Side-chain replacements in a nanobody modelled against CutA

The target is the bacterial divalent-cation tolerance protein CutA: MTGINIVLTTCPSTEVAESIARKLVDEKLAACVNIISSVQSIYKWKGEVCAESECLLLIKTSVDRTEELKRMICEIHPYELPEVVVLNSTDGLKEYFEWVNNSVKREV

The starting nanobody is: QVQLQESGGGLEQAGDSLRLSCAASGLIGGIKAMGWFRQAPGKEREFVAYILLFLDYAYYTNSVKGRFTISRDNAKNTVYLQMNSLKPEDTAVYYCARIRLGPASEKVFDADYWGQGTQVTVSS

Predicted structure:
Amino acid sequence: MTGINIVLTTCPSTEVAESIARKLVDEKLAACVNIISSVQSIYKWKGEVCAESECLLLIKTSVDRTEELKRMICEIHPYELPEVVVLNSTDGLKEYFEWVNNSVKREV
Amino acid sequence: QVQLQESGGGLEQAGDSLRLSCAASGLIGGIKAMGWFRQAPGKEREFVAYILLFLDYAYYTNSVKGRFTISRDNAKNTVYLQMNSLKPEDTAVYYCARIRLGPASEKVFDADYWGQGTQVTVSS
Repeated sequence: MTGINIVLTTCPSTEVAESIARKLVDEKLAACVNIISSVQSIYKWKGEVCAESECLLLIKTSVDRTEELKRMICEIHPYELPEVVVLNSTDGLKEYFEWVNNSVKREV
Repeated sequence: QVQLQESGGGLEQAGDSLRLSCAASGLIGGIKAMGWFRQAPGKEREFVAYILLFLDYAYYTNSVKGRFTISRDNAKNTVYLQMNSLKPEDTAVYYCARIRLGPASEKVFDADYWGQGTQVTVSS
């Protein structure tokens, strides 16, 4: 049990990705957000196959903060139906996980 | 339901500036983006710009980039379109709408809750 989740979401541009990432870190809902640009998304929408360029965000947070993080993403994300997928970590560097947990602790 | 009310239209000369306002009232919860469209006589309504209400981001059609600026005041539930360096081709009825983006692109969106429109006329 690591106590750490990785949350995935996509967004339409680097500007939007940075805005989401900064807000999540500022709110202590994420310790760190990696932004991976130039992801191509291929999907069907209203009967048509679409191909669009997007950014992928890898969001590091604690299990305890994940529900609030998902709510914040749904509130601020520009898409009406944003991708929000949670991955449970199974192992890793303990000192890194401690840093993540400390970074997202609620303020008193 | 949401009601959108445009204001600020008028008659201007080419090169002048004008600011449009769009005030939202009613059940405004859940609105993530608002934008402007325009319809010139005999033409189809075309997209001008939208702004995200909870993130620092705006998206513009190419013909207005650098001349028009969309902004918001969330405390007043109002979105603005600052139109600088007006041209006669900007003459149209300007409509405010809610923008709903699809799940994978800033370019795929629907618009609804249309306002009644405000006339902008630019003389040469």

Numbering runs sequentially along each chain. The site spans the target's helical residues Glu15 to Ile20 and Cys74 to Ile76, the loop from His77 to Glu80, and a strand surface bearing Tyr43 and Trp45. The binder's CDR2 lies against the helices, Lys32 of CDR1 reaches the backbone where helix meets loop, and CDR3 covers the loop and strands. All structures and effects come from computation, not experiment. Each mutant is made from, and compared with, the best design so far, called the working design.

The variant with valine in place of Leu55 and tryptophan in place of Ala104 is predicted to bind no differently from the starting design. Leu55 touches the target's Ser19, Ile20 and Ile76, whereas the shorter valine keeps only Ser19. Trp104 retains the alanine's contacts and also reaches the target's Trp45. The loss and gain may offset each other, and neither replacement is kept.

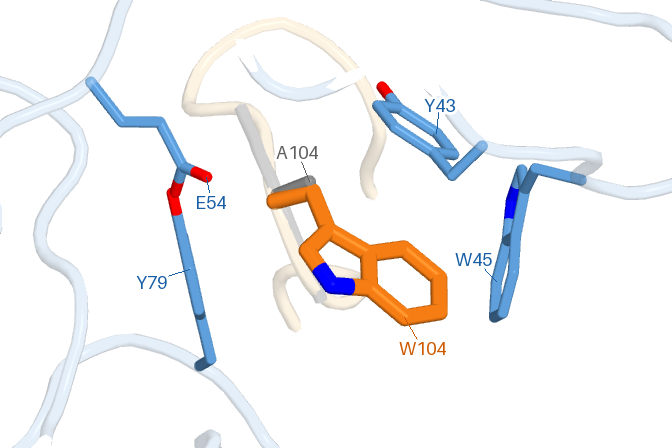
Tryptophan in place of Ala104 near the target's Tyr43, Trp45 and Tyr79, with the old side chain gray, the new one orange and target residues blue. In every panel, a dashed line is a polar contact in that particular model; the text goes by what most predictions agree on, which may be fewer bonds.

Asparagine in place of Leu52, with tyrosine in place of both Asp56 and Pro103, is likely a setback. The original residues respectively contact the target's Pro78, Ser19 and Trp45. The mutant cannot be placed reliably on the target, so the loss cannot be traced to any one position.

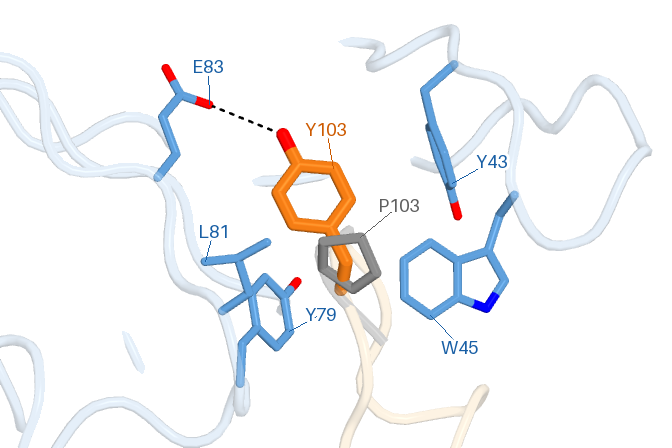
Tyrosine in place of Pro103, with the target's Tyr43, Trp45, Tyr79 and Glu83.

Tyrosine in place of Phe54 and aspartate in place of Glu106 have no appreciable effect on predicted binding. The aromatic ring still rests on the target's Ile76, and the shorter acid still meets its Pro12. These conservative replacements preserve the existing contacts and are not adopted.

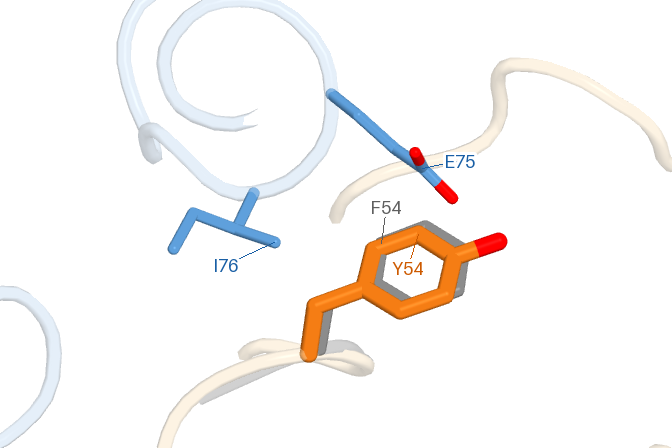
Tyrosine in place of Phe54, beside the target's Glu75 and Ile76.

With proline in place of Leu52 and isoleucine in place of Leu55, affinity will probably stay put. The two leucines cover a largely nonpolar target patch that includes Ile20, Ile76 and Pro78. Both new residues are also nonpolar, but the mutant's pose is too uncertain to show whether they do the same job. The working design is unchanged.

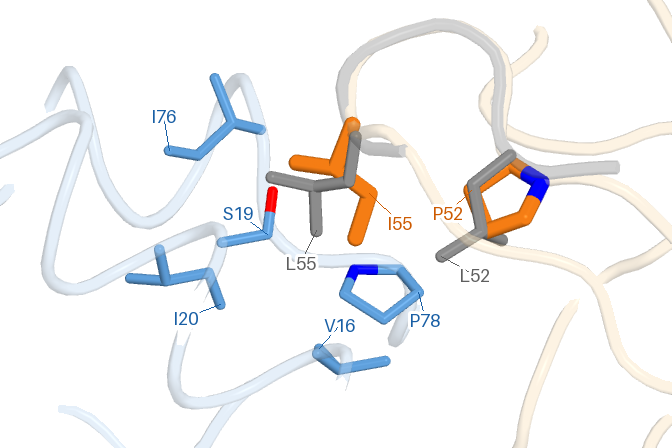
Proline in place of Leu52 and isoleucine in place of Leu55, with the target's Ser19, Ile20, Ile76 and Pro78.

Following the introduction of asparagine in place of Leu52, tyrosine in place of Arg100 and aspartate in place of Gly102, the target is expected to be bound less well. Leu52 lies on the target's Pro78 and Arg100 against its Glu80, while Gly102 only grazes its Trp45 and Tyr79. Removing a positive charge and adding a negative one near Glu80 could be unfavorable, although no dependable pose supports this.

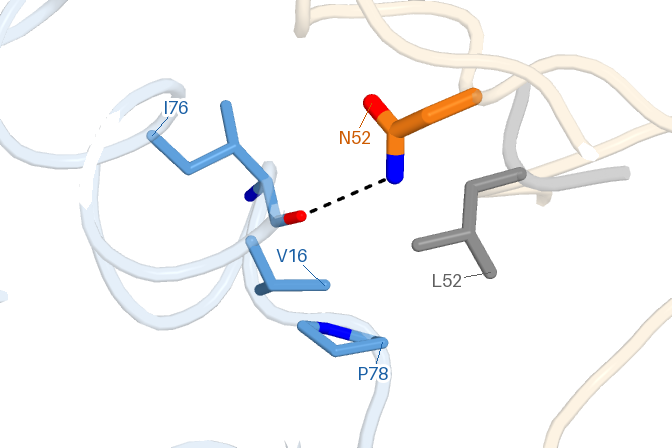
Asparagine in place of Leu52, with the target's Val16, Ile76 and Pro78.

Bearing arginine in place of Lys32, methionine in place of Ile99 and glycine in place of Ser105, the binder is predicted to bind less strongly. Lys32 hydrogen-bonds to the target backbone at Cys74, His77 and Tyr79, an arrangement that may suit its compact ammonium group better than arginine's flat tip. Glycine also lacks the hydroxyl that Ser105 offers the target's Glu52, while Ile99 makes little contact. The new contacts are unresolved.

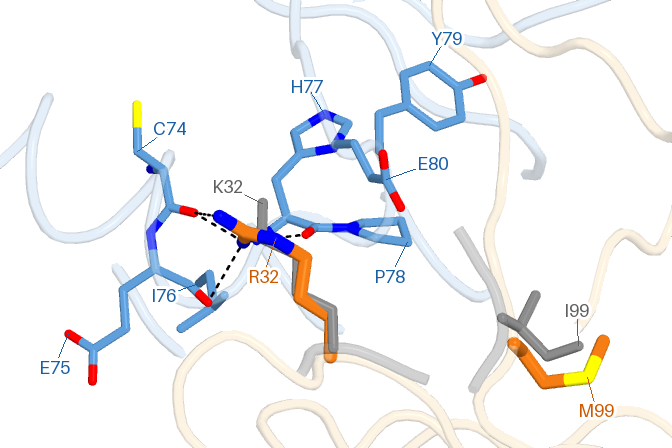
Arginine in place of Lys32 and methionine in place of Ile99, along the target's Cys74 to Glu80.

The variant with aspartate in place of Tyr57 and histidine in place of Leu101 is a weaker binder in the prediction. Tyr57 rests on the target's Glu15 and Val16, and Leu101 on its Pro78 and Tyr79. No reliable complex emerges, but both replacements put more polar groups on packing surfaces, and the aspartate may be repelled by Glu15.

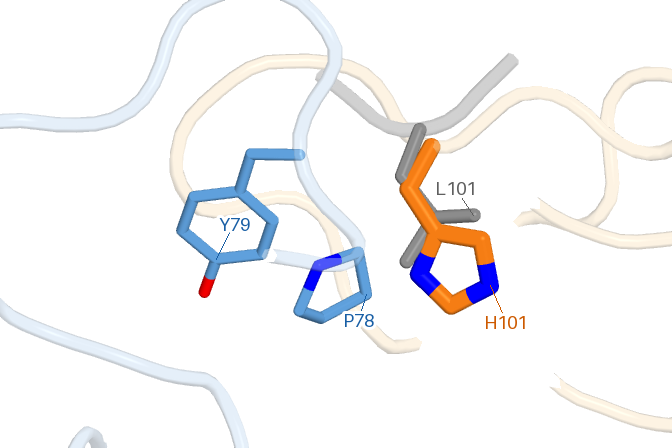
Histidine in place of Leu101, beside the target's Pro78 and Tyr79.

Histidine in place of Lys32, proline in place of Gly102 and serine in place of Ala104 are together likely a step backward. Histidine is shorter than lysine and may not reach the same target backbone groups. Proline restricts CDR3 close to where Ala104 meets the target's Tyr43 and Tyr79. With the binding mode undetermined, either explanation is tentative.

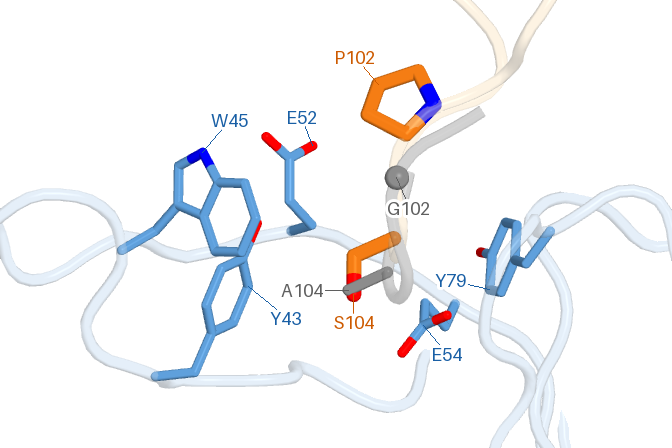
Proline in place of Gly102 and serine in place of Ala104, near the target's Tyr43, Trp45 and Tyr79.

The combination of tyrosine in place of Lys32, histidine in place of Tyr57 and methionine in place of Ala104 is computed to be unfavorable. It removes the lysine's hydrogen-bonding tip and alters the side chains facing the target's Val16 and Tyr43. The model again settles on no clear pose. Losing Lys32 is a plausible cause, but that change is not tested alone.

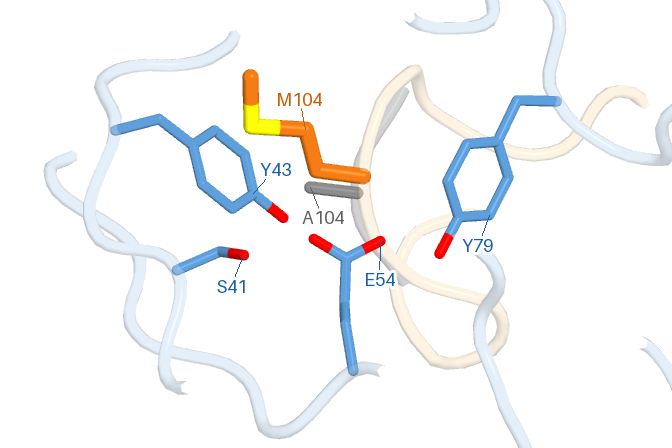
Methionine in place of Ala104, with the target's Ser41, Tyr43, Glu54 and Tyr79.

With valine in place of Leu55, arginine in place of Pro103 and tryptophan in place of Ala104, affinity will probably increase. Val55 here keeps all of the leucine's partners, and Trp104 lies on the target's Ser41 and Tyr43. Arg103 gives up the proline's contact with the target's Trp45 and only brushes its Glu54, Tyr79 and Leu81. The first mutant differs only in lacking the arginine, so in this setting the gain belongs to Arg103, perhaps through attraction to Glu54. This mutant becomes the working design.

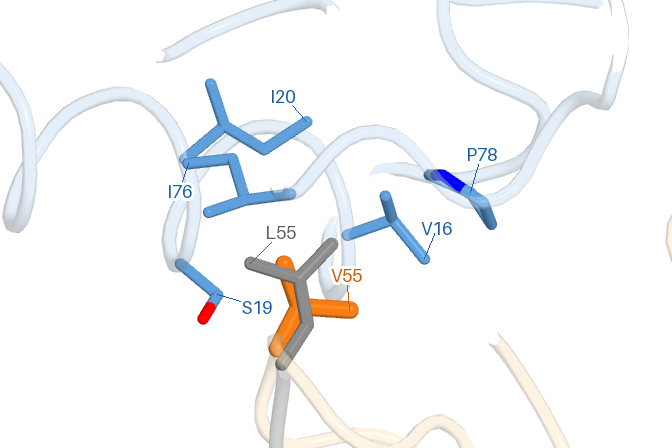
Valine in place of Leu55, with the target's Val16, Ser19, Ile20 and Ile76.

Once leucine is in place of Met34, histidine in place of Phe54 and isoleucine in place of Leu101, the target is predicted to be bound better. Position 34 has no lasting target contact, and His54 stays on the target's Ile76. In the working design Leu101 touches only the target's Pro78, whereas Ile101 also meets Tyr79 and forms a main-chain hydrogen bond with Glu80. The branched side chain may help hold that geometry, though its contribution is not isolated. All three replacements are carried forward.

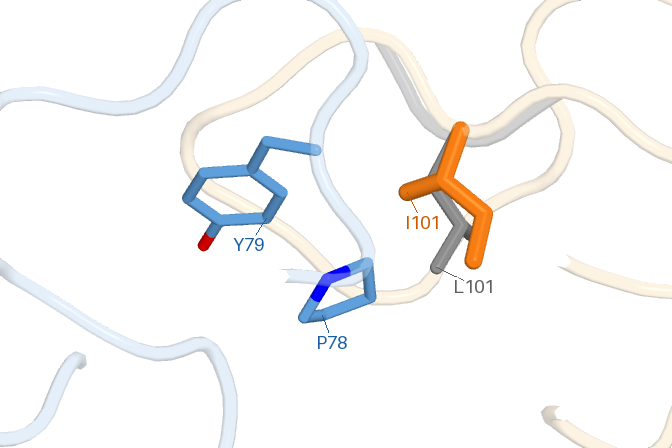
Isoleucine in place of Leu101, beside the target's Pro78 and Tyr79.

Bearing histidine in place of Gly102 and asparagine in place of Val108, the binder is expected to bind more strongly. His102 packs against the target's Glu80, where the glycine made a main-chain hydrogen bond. Neither residue at position 108 engages the target consistently, but the binder's Trp104 gains contact with the target's Glu54. A small adjustment of CDR3 may be responsible, and both replacements are retained.

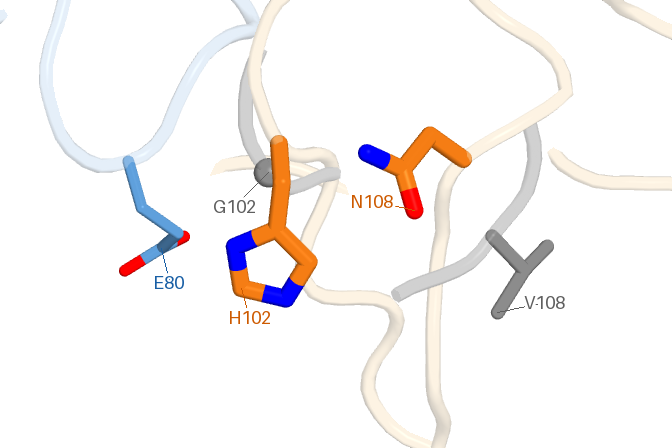
Histidine in place of Gly102 and asparagine in place of Val108, with the target's Glu80.

The variant with serine in place of Leu52 and proline in place of Asp56 is a stronger binder in the model. Ser52 largely withdraws from the target's Pro78. Pro56 exchanges a backbone hydrogen bond to the target's Ser19 for packing on Glu15 and Ser19, and removes a negative charge near that glutamate. CDR2 appears to resettle: Val55 leaves the target's Ser19 for Val16 and Pro78, and Tyr57 leaves its Glu15 for Pro12. Both replacements enter the working design.

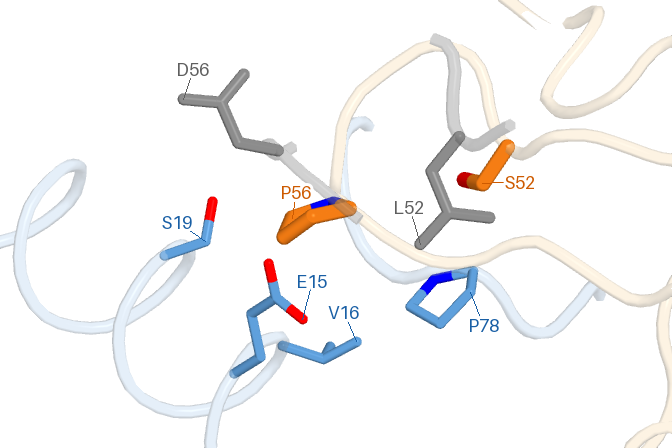
Serine in place of Leu52 and proline in place of Asp56, with the target's Glu15, Val16, Ser19 and Pro78.

Glycine in place of both Lys32 and Pro56, with histidine in place of Arg103, is likely a major setback. In the working design Arg103 now forms salt bridges with the target's Glu54 and Glu83, hydrogen-bonds to its Thr10 and lies along its Tyr79. A shorter, mostly neutral histidine is unlikely to reproduce this network, and the glycines remove the Lys32 bonds and Pro56 packing. No trustworthy pose is available to separate these effects.

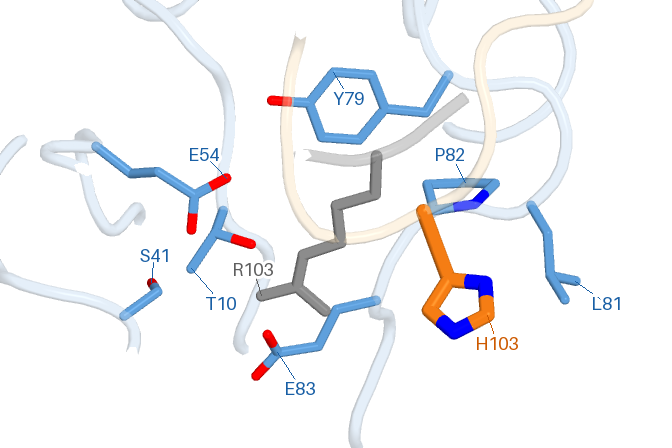
Histidine in place of Arg103, with the target's Thr10, Glu54, Tyr79 and Glu83.

Leucine in place of Ser52, glycine in place of Arg103 and alanine in place of Trp104 are strongly unfavorable for predicted binding. Gly103 loses the salt bridges and hydrogen bond, and Ala104 keeps the target's Tyr43 but loses its Ser41 and Glu52. Leu52 regains the target's Pro78 as Val55 leaves it. New contacts from the binder's His102 and Asn108 do not compensate, probably because so much of the CDR3 interface is gone.

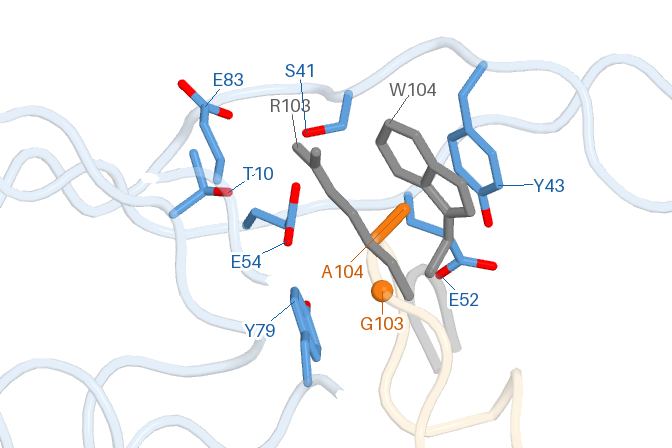
Glycine in place of Arg103 and alanine in place of Trp104, with the target's Tyr43, Glu54, Tyr79 and Glu83.

With phenylalanine in place of Ser105 and serine in place of Lys107, affinity will probably rise. Neither outgoing residue holds a steady target contact in the working design, and nor does Ser107. Phe105 packs on the target's Trp45, which the binder's Asn108 now also touches. Covering this aromatic surface is a reasonable explanation for the gain, and both replacements are kept.

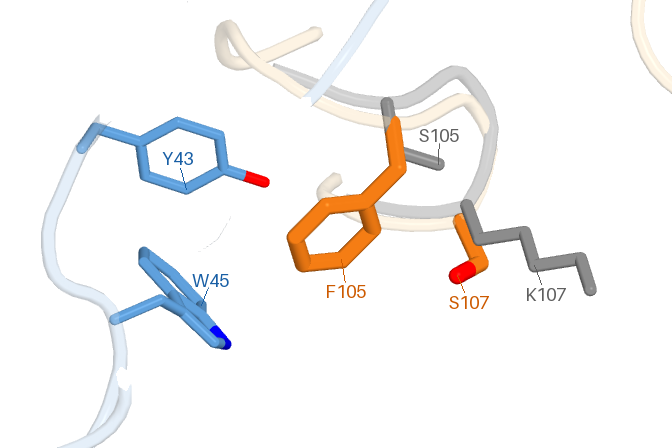
Phenylalanine in place of Ser105 and serine in place of Lys107, with the target's Tyr43 and Trp45.

This mutant is the best design overall, with a confidently modelled interface and far better predicted binding than the start: QVQLQESGGGLEQAGDSLRLSCAASGLIGGIKALGWFRQAPGKEREFVAYISLHVPYAYYTNSVKGRFTISRDNAKNTVYLQMNSLKPEDTAVYYCARIRIHRWFESNFDADYWGQGTQVTVSS

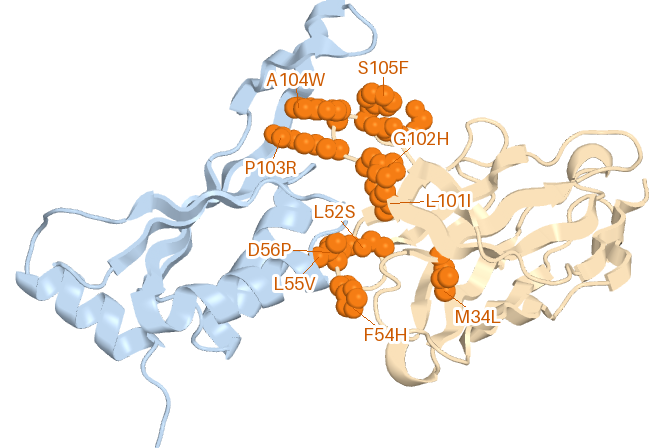
The final complex, with the target pale blue, the binder pale orange and side chains that differ from the start shown as orange spheres.

The predictions favor a binder whose Lys32 bonds to the target backbone at Cys74, His77 and Tyr79, and whose Arg103 reaches the target's Glu54 and Glu83. They favor large aromatics at binder positions 104 and 105 over the target's Tyr43 and Trp45, and an aliphatic residue at 101 on its Pro78 and Tyr79, with Arg100 and His102 against its Glu80. In CDR2, the preferred arrangement has a small residue at 52, a ring at 54 on the target's Ile76, and Val55, Pro56 and Tyr57 spread across its Pro12, Glu15, Val16, Ser19 and Pro78.

The predictions argue against replacing Lys32, shrinking Arg103 and Trp104, or placing acids near the target's glutamates. Because the replacements are made in groups, most of these preferences remain inferences, and the benefit of Arg103 has the most direct support.